# Refining a minibinder against 5-formyltetrahydrofolate cyclo-ligase

The starting design was a helical minibinder of 88 residues, set against 5-formyltetrahydrofolate cyclo-ligase from Bacillota. All structures and binding effects described here were computed, and none was measured in a laboratory.

Target sequence: MENKSDLRKKMLNIRNNMEKDDSSEKSAVIIEKLTALDIYEKARVVFVYMAFNNEVETMTLIKKMLQEKKRVVIPYTDTVNTAIIPSELKSVEEDLVKSKFGYYEPAKDKILPVKPEEFDLVVVPGVVFDKNLNRIGFGKGYYDRILCSLKDGAKAVAVAYDFQVLDEVPSEEHDIKMDMIITEKNMYKN

Starting binder sequence: MISLEEAYKNLSNPEKAAKIFAEALKYADEETLKKVAEKIEEAGPLEGQIELYFQLGEKLPFRPEALYFYNLAFAAEKELERRKREKQ

The two are predicted to dock like this:
């Protein structure tokens, strides 16, 4: 079994080489599958990442959730405290700024912190997943910390391209598994 | 605070340099990260740059910073492959 570092390099290289039209088409399928779920329909407070670097695109999902009057929460990276702060997004047009690296995040004067205990649904990014619902992200585990703080009944749903899902990846017994992984081809759940 | 000059002295050892860079850049802004990338690009052969960029992607604490260096690594790999094809 390849180690986590080698798996990340392999999967990031494949994803980085995706054509934009292909990634957008697959993202639309994935988001349609997500929004058709009962767990999505019932969720009032949703924590969702801002897509960057050929990740599954989430902007159409974010706009849809705002139109449906759900509370949309996005990450703000606080480099001073080495933390991710969940921040409520009220308006795509007014609350976001584009970083020099090209990702979107809340403008500093628009940060509205939300506790992870309030989330009903977390839309989770990752680099590699497996059919047992394990996730490999980046090495510092900041998403894992948020996932540890979820209330009972909250769901962690990963969105990924199907090539990112392997039969098995390295994992520890205490690692936090996803409740579901949605790809353009499949829905993985227990 | 760990000095960037110490990191630059270690460019011949990508794993060591990456550890020093990751600590020095923990709170760095994007402009500083871009300047570091430029200095690494100037430093020598693509093979050393590729390894250093991957190690930074593995060690930096935040997703966007990590992805930035992974992208530099992939771009350097493409350039290295291009040079090999021209040699053939």
């Amino acid at each position: 079994m390849e180690n986590k570092s080698d798996l990340r390099k392999k999967m990031l290289n494949i994803r980085n080489n995706m054509e934009k039209d292909d990634s957008s088409e697959k993202s639309a399928v994935i988001i349609e599958k997500l929004t058709a779920l009962d767990i999505y329909e019932k969720a009032r407070v949703v924590f969702v990442y801002m897509a960057f670097n050929n990740e599954v695109e989430t902007m159409t999902l974010i706009k849809k959730m705002l139109q449906e009057k759900k509370r949309v929460v996005i990450p703000y990276t606080d480099t001073v405290n080495t933390a991710i702060i969940p921040s409520e997004l009220k308006s795509v047009e007014e609350d976001l700024v584009k970083s020099k690296f090209g990702y979107y995040e809340p403008a500093k004067d628009k940060i509205l912190p939300v506790k992870p205990e309030e989330f009903d649904l977390v839309v989770v990014p990752g680099v590699v997943f497996d059919k047992n619902l394990n996730r490999i992200g980046f090495g510092k585990g900041y998403y894992d910390r948020i996932l540890c703080s979820l209330k009972d009944g909250a769901k962690a749903v990963a969105v990924a391209y199907d090539f990112q899902v392997l039969d098995e990846v390295p994992s520890e017994e205490h690692d936090i598994k996803m409740d579901m992984i949605i790809t353009e081809k499949n829905m993985y759940k227990n | 605070m760990i000095s960037l000059e110490e990191a630059y002295k270690n460019l011949s050892n990508p794993e060591k340099a990456a550890k020093i860079f990751a600590e020095a850049l923990k709170y760095a802004d994007e402009e500083t990260l871009k300047k570091v990338a430029e200095k690494i690009e100037e430093a020598g052969p693509l093979e050393g740059q590729i390894e250093l960029y991957f190690q930074l992607g593995e060690k930096l604490p935040f997703r966007p910073e990590a992805l930035y260096f992974y992208n530099l690594a992939f771009a350097a790999e493409k350039e290295l492959e291009r040079r090999k094809r021209e040699k053939q």

The binder's fifth helix lay along the target. Its R63 formed a salt bridge with target E55 and a hydrogen bond to the backbone of target M50. Binder A66, L67 and Y70 gathered around target F138, while binder F74 rested on target L12, N13 and N16. From the fourth helix, F54 leaned on target K9 and E58 paired with target R8. In the loop between these helices, F62 met a target patch that included T77, A83 and Y142. The second helix added contacts around target T79, and the third around target F101.

Each variant was built on the best design so far, called the incumbent, and compared with it. Replacements always refer to the binder.

## E30V

In the E30V variant, predicted recognition of the target was essentially intact. In the third helix, E30 had hydrogen-bonded to target S99 and to the backbone of target K100 and F101. Valine gave up those bonds but still touched the latter two residues. Hydrogen bonds often gain little over bonds to water, which may explain the indifference. The starting design remained the incumbent.

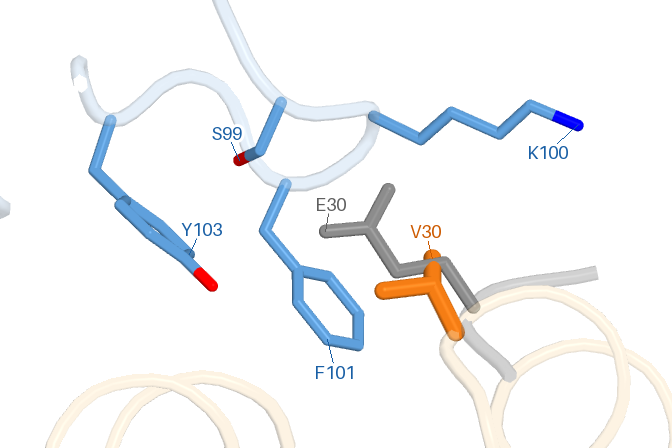
E30V is shown with the old side chain in gray, the new one in orange, and target S99, K100, F101 and Y103 in blue. Only one of the repeated predictions is pictured each time, with dashes for its possible hydrogen bonds; only those that persist from model to model count as bonds in the text.

## E58L

The E58L variant was assessed next, and its predicted binding was far weaker than the incumbent's. E58 had lain against target S5 while forming its salt bridge with target R8. Leucine has similar bulk but no charge to offer an arginine, and the variant could not be placed reliably on the target. The lost charge pair was a likely cause, and glutamate stayed.

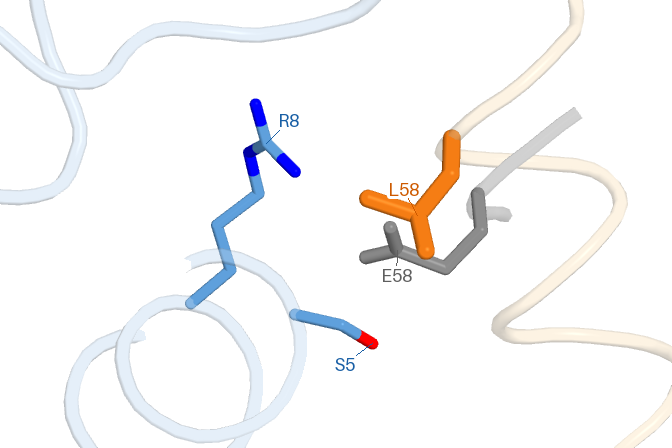
E58L is shown beside target S5 and R8.

## K59W/F74Y

Had K59W/F74Y been adopted, the target was expected to be held far more weakly. K59, in the fourth helix, had only grazed target K140, whereas F74 had covered target L12, N13 and N16. No dependable bound arrangement emerged. Either the bulky tryptophan or the added tyrosine hydroxyl might have been hard to accommodate, but their effects could not be separated.

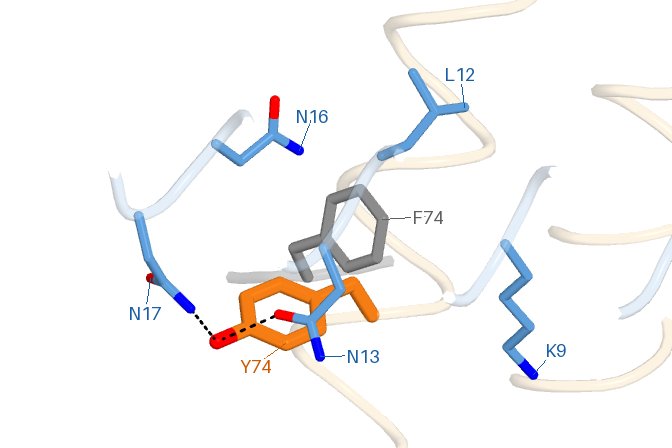
F74Y is shown with target K9, L12, N13, N16 and N17.

## G57A/P61D

For the binder carrying G57A/P61D, the modelled association was favored over the incumbent's. Loop residue P61 had made only marginal contact, but aspartate settled against target G139 and K140 and hydrogen-bonded to the latter's backbone. G57 had scarcely reached target F138, and alanine made no lasting contact. Elsewhere, binder Y27 shifted onto target T82, A83 and I84, and binder E30 let go of target S99.

The new hydrogen bond may have helped, and alanine may have steadied the fourth helix, since it favors helices more than glycine does. Neither was tested alone, and both were carried forward.

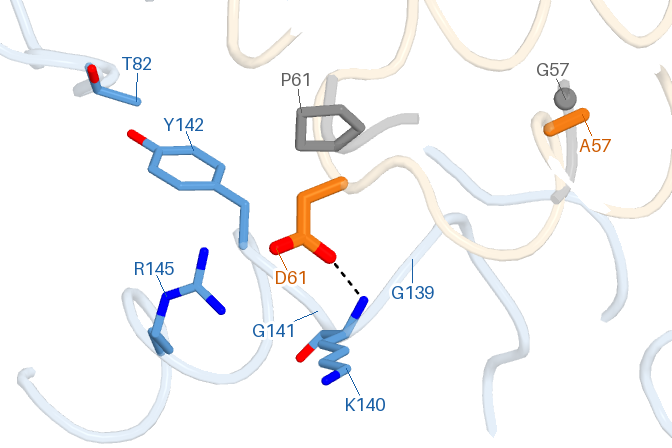
P61D and G57A are shown with target T82, G139, K140, Y142 and R145.

## Y27E/Y70R

With Y27E/Y70R, computed recognition of the target was far poorer. Y27, in the second helix, had spread over target T77, T79, T82, A83 and I84, and Y70 had rested on target L12 and F138. With both rings exchanged for charged side chains, the binder found no convincing position. Lost aromatic packing at either site could have been responsible, and the pair was dropped.

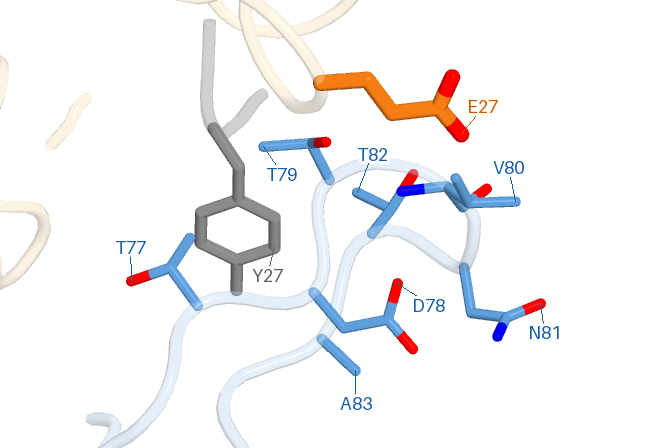
Y27E is overlaid on the earlier design's pose, near target T77, T79, V80, T82 and A83.

## D29E/A66N

When D29E/A66N was assessed, its predicted binding was weaker than the incumbent's. Loop residue D29 had brushed target F101, and the longer glutamate reached target T79. Binder position 66 touched target F138 both before and after, and binder K78 gained a hydrogen bond to target N17.

These contacts did not explain the decline. One possibility was that a polar amide suited the phenylalanine ring less well than alanine's methyl group. Neither replacement was kept.

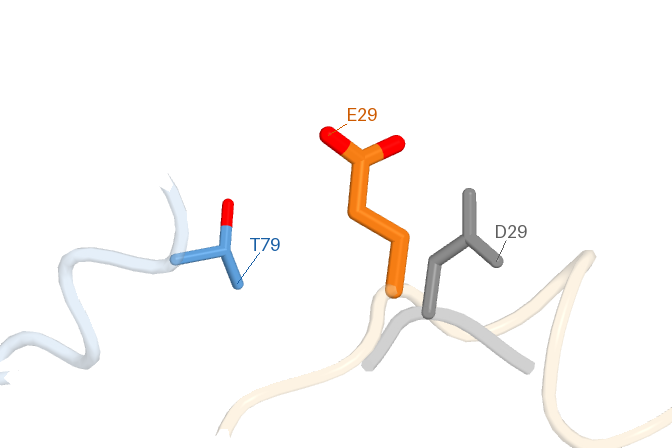
D29E is shown beside target T79.

## Y70K

Adopting Y70K would have left the target held far more weakly, according to the prediction. The tyrosine had lain against target L12 and F138, and with lysine the binder's placement became uncertain. A flexible, charged chain is a poor substitute for a flat ring on such nonpolar groups, and nearby target R8 and K9 may also have repelled it. This single replacement showed that position 70 mattered in its own right, and tyrosine stayed.

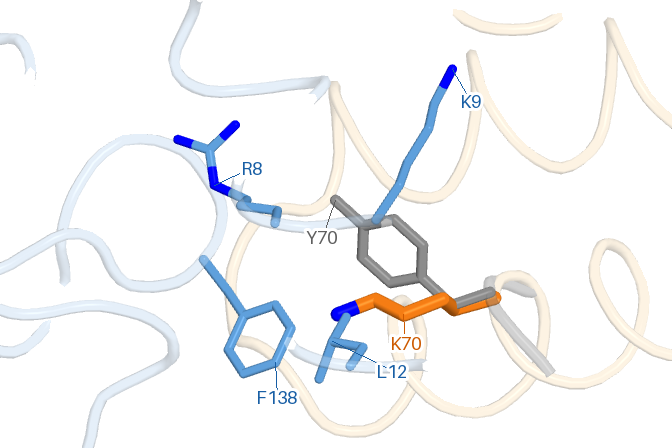
Y70K is overlaid on the earlier design's pose, with target R8, K9, L12 and F138.

## E58Q

For the E58Q binder, predicted association was strongly disfavored relative to the incumbent. Glutamate's contacts with target S5 and R8 gave way to a complex with no well-defined arrangement. Glutamine makes an instructive comparison because it keeps nearly the same shape and can still form hydrogen bonds, yet is neutral. The result therefore pointed to the negative charge as the important feature, and E58 was retained.

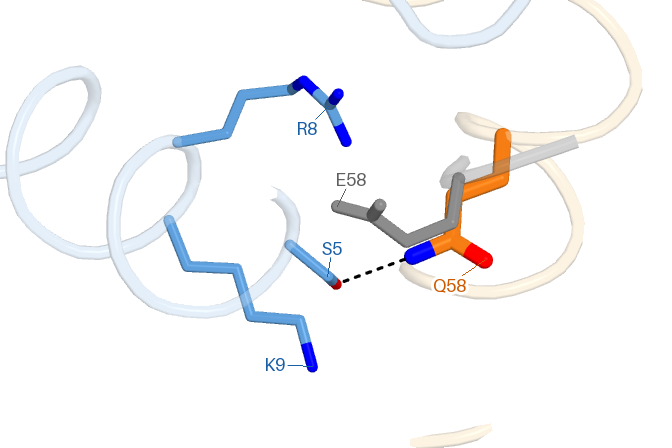
E58Q is shown with target S5, R8 and K9.

## F54D

In the F54D variant, modelled recognition was far poorer. F54 had leaned on target K9, and with aspartate no trustworthy complex was obtained. An acid beside a lysine can look attractive, but much of a lysine side chain is hydrocarbon. The ring probably used that surface, or supported the binder's own fold, in a way a short, charged group could not. Phenylalanine stayed.

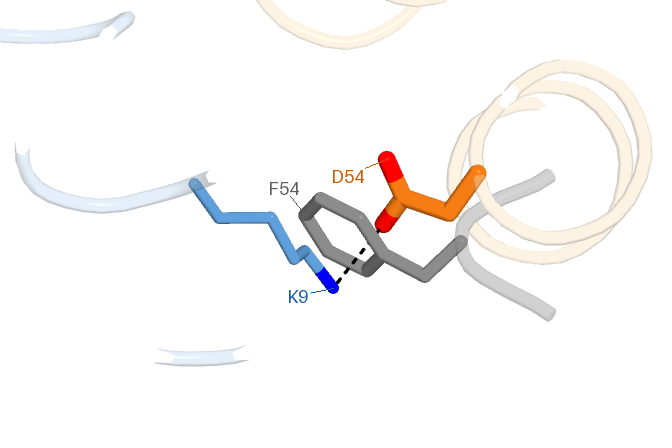
F54D is shown beside target K9.

## K26L/F62Y

Assessment of K26L/F62Y gave predicted binding weaker than the incumbent's. K26, in the second helix, had hardly reached target T82, and leucine found no steady partner. F62 had touched target T77 and I84, whereas tyrosine kept only the isoleucine contact. The hydroxyl may have disturbed the seating of the ring, although a cost from K26L could not be excluded. The incumbent was unchanged.

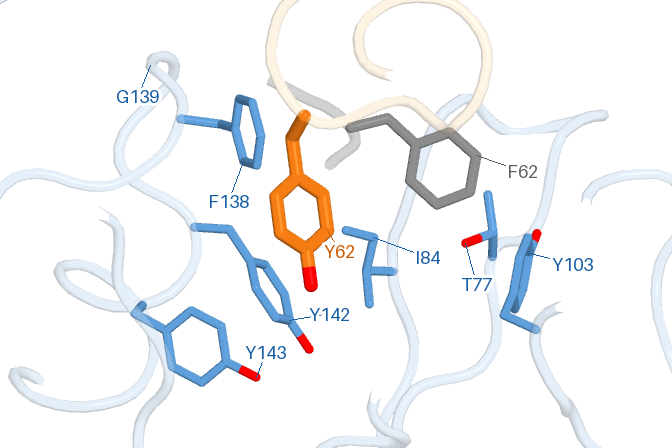
F62Y is shown among target T77, I84, Y103, F138 and Y142.

## L60A

With L60A adopted, the target was predicted to be held more tightly. This loop leucine had only skimmed target F138 and G139, and alanine was similarly peripheral, near target G139 and K140.

The clearer changes lay elsewhere. Binder A28 gained a backbone hydrogen bond to target K100, binder L33 met that same lysine, and binder D61 reached target T82, while binder Y27 withdrew from target T82, A83 and I84. Trimming a large side chain may have let its neighbors settle differently. L60A joined G57A/P61D in the incumbent.

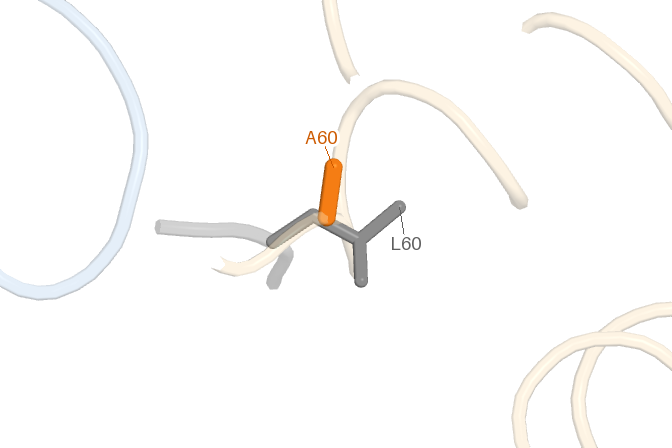
L60A is shown with no target residue close enough to be drawn.

## F62R/Y68M

For the binder carrying F62R/Y68M, computed association was heavily disfavored. F62 had spanned target T77, T79, T82, A83 and I84, of which arginine retained only T77. In the fifth helix, Y68 had rested on target F101, and methionine made no persistent contact. Binder L67 also lost a backbone hydrogen bond to target N53. Both replacements removed aromatic packing, so either may have contributed, and both were discarded.

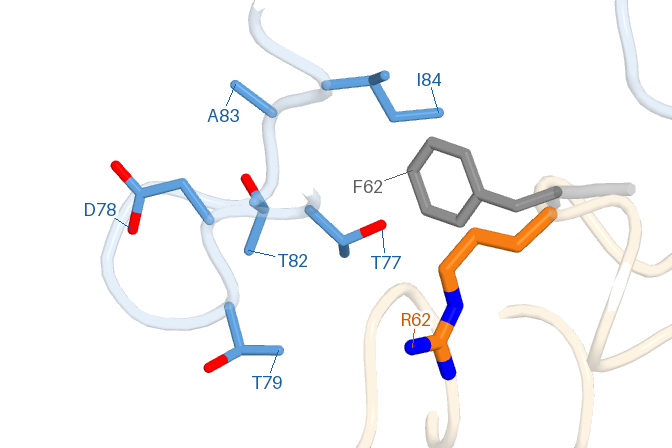
F62R is shown with target T77, D78, T79, T82, A83 and I84.

## N71L/F74N

In the N71L/F74N variant, predicted recognition of the target was far better. In the incumbent, N71 had made only glancing contact with target N16 and N53, and leucine packed against both. One helical turn away, F74 had covered target L12, N13 and N16. Asparagine left the leucine, stayed against target N13 and hydrogen-bonded to target N16. Binder I2 also reached target G102, and binder L4 met target N16 and N17, while several contacts with target K100 disappeared.

A small amide plausibly suited this asparagine-rich stretch of the target, with leucine supplying packing beside it. The gain could be credited only to the pair, which entered the incumbent together.

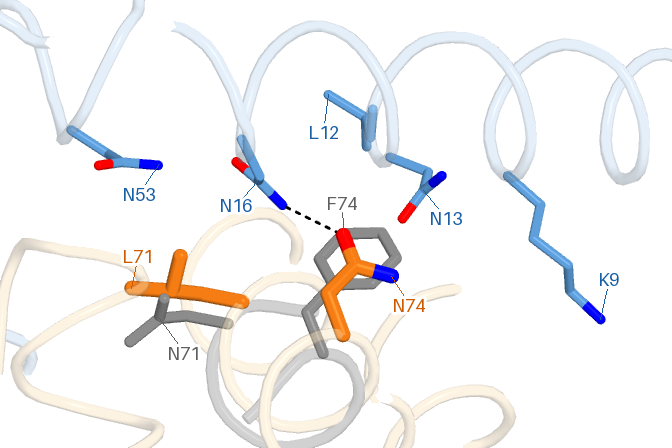
F74N and N71L are shown with target K9, L12, N13, N16 and N53.

## E58R

Assessed against this new incumbent, E58R had far weaker predicted binding. Glutamate had been hydrogen-bonding to target S5 as well as pairing with target R8, and the arginine variant had no reliable placement. Repulsion between like charges was plausible. However, neutral leucine and glutamine had also fared very poorly, so the missing acid was the simplest shared explanation. E58 stayed.

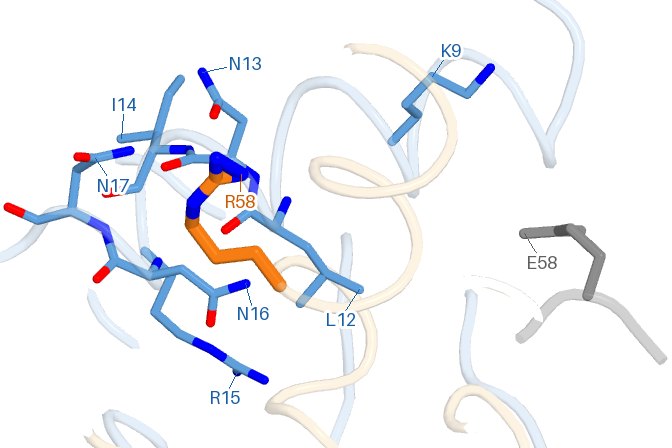
E58R is overlaid on the earlier design's pose, with target K9 and L12 through N17 drawn.

## F62Y/L71R

Had F62Y/L71R been adopted, the expected hold on the target would have been far weaker. Tyrosine kept most of the phenylalanine's packing and added hydrogen bonds to the backbone of target D78 and A83. Arginine preserved leucine's contact with target N53 but lost target N16. Binder I2 and L4 came away from the target, while binder L25, K26 and A28 gained backbone hydrogen bonds to target K100.

Extra hydrogen bonds thus did not guarantee improvement. Lost packing around target N16 may have outweighed them, though F62Y had also appeared in an earlier weakened variant.

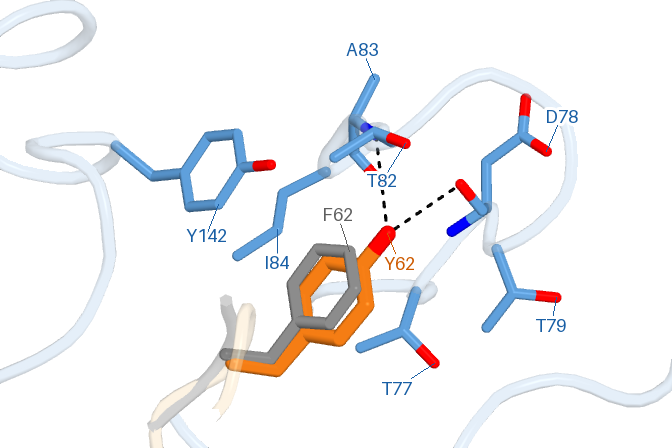
F62Y is shown with target T77, D78, T79, T82, A83, I84 and Y142.

## F62M/L71F

For the F62M/L71F binder, modelled association was strongly disfavored relative to the incumbent. Methionine kept part of the patch occupied by binder F62 but lost target T79 and Y142. Phenylalanine at binder position 71 touched target N16 and N53, as leucine had, yet binder I2 and L4 again lost their contacts.

Both variants with a larger residue at position 71 shared that loss, suggesting crowding of the binder's N-terminal segment, although both also altered position 62. The pair was not kept.

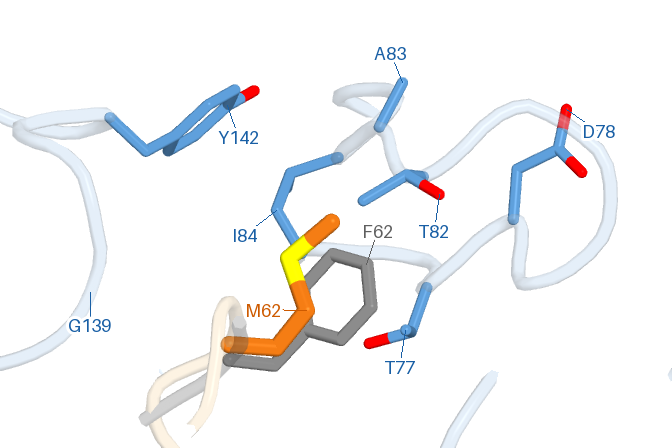
F62M is shown with target T77, T82, A83, I84 and Y142.

## E65R/Y70R

With E65R/Y70R, predicted recognition was far poorer. In the fifth helix, E65 had lain against target F101, and Y70 against target K9, L12 and F138. The variant yielded no credible bound position and was set aside. Its outcome agreed with Y70K, where a positive side chain also replaced the ring, but left the separate effect of E65R unknown.

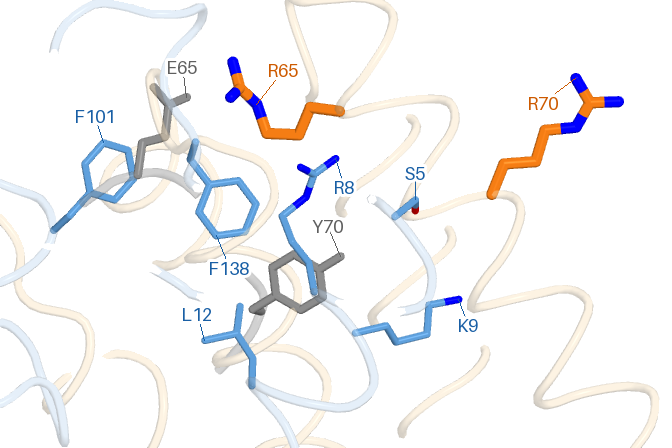
Y70R and E65R are overlaid on the earlier design's pose, with target R8, K9, L12, F101 and F138.

## E58R/Y70L

On assessment, E58R/Y70L had far weaker computed binding than the incumbent. It removed both the acid that engaged target S5 and R8 and the ring that met target K9, L12 and F138, and its position on the target was unresolved. Because E58R alone had been very damaging, this variant said little about whether leucine could serve at position 70. Neither replacement was retained.

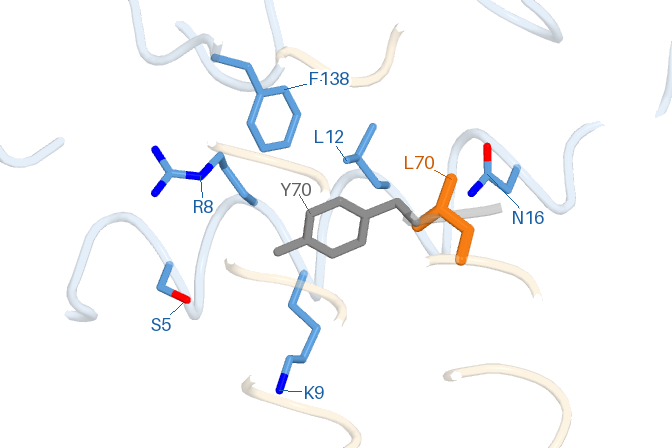
Y70L is overlaid on the earlier design's pose, with target R8, K9, L12, N16 and F138.

## The resulting design

The best design overall carried G57A/L60A/P61D/N71L/F74N. Its predicted binding was far better than that of the starting design, and its interface was modelled with confidence.

Final binder sequence: MISLEEAYKNLSNPEKAAKIFAEALKYADEETLKKVAEKIEEAGPLEGQIELYFQLAEKADFRPEALYFYLLANAAEKELERRKREKQ

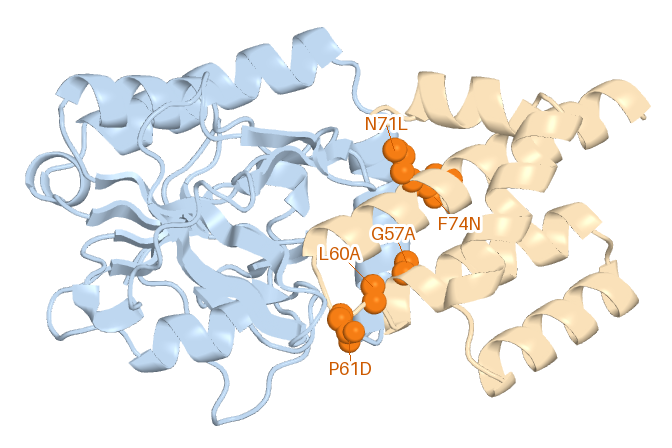
The whole final complex is shown with the target in pale blue, the binder in pale orange, and the side chains that differ from the start as orange spheres.

## What this target wants from a binder

The predictions most clearly favored glutamate at binder position 58, facing target S5 and R8, together with phenylalanine at 54 against target K9 and tyrosine at 70 against target L12 and F138. Single replacements supported each of these. Phenylalanine also appeared preferable at binder position 62, on the patch around target T77, I84 and Y142, although every alternative came with a second replacement. Binder R63, paired with target E55, and binder L67, against target F52 and F138, sat within the interface but were never varied.

Around this core, the predictions favored a small alanine at binder position 60, alanine at 57 combined with aspartate at 61, and leucine at 71 combined with asparagine at 74 beside the target's asparagines. The hydrogen bonds of binder E30 appeared dispensable.

They disfavored neutralizing or reversing the charge at binder position 58 and exchanging the rings at 54 or 70 for charged side chains. Less certainly, because the evidence came from paired replacements, they also argued against a larger polar residue at 66 and a side chain bulkier than leucine at 71.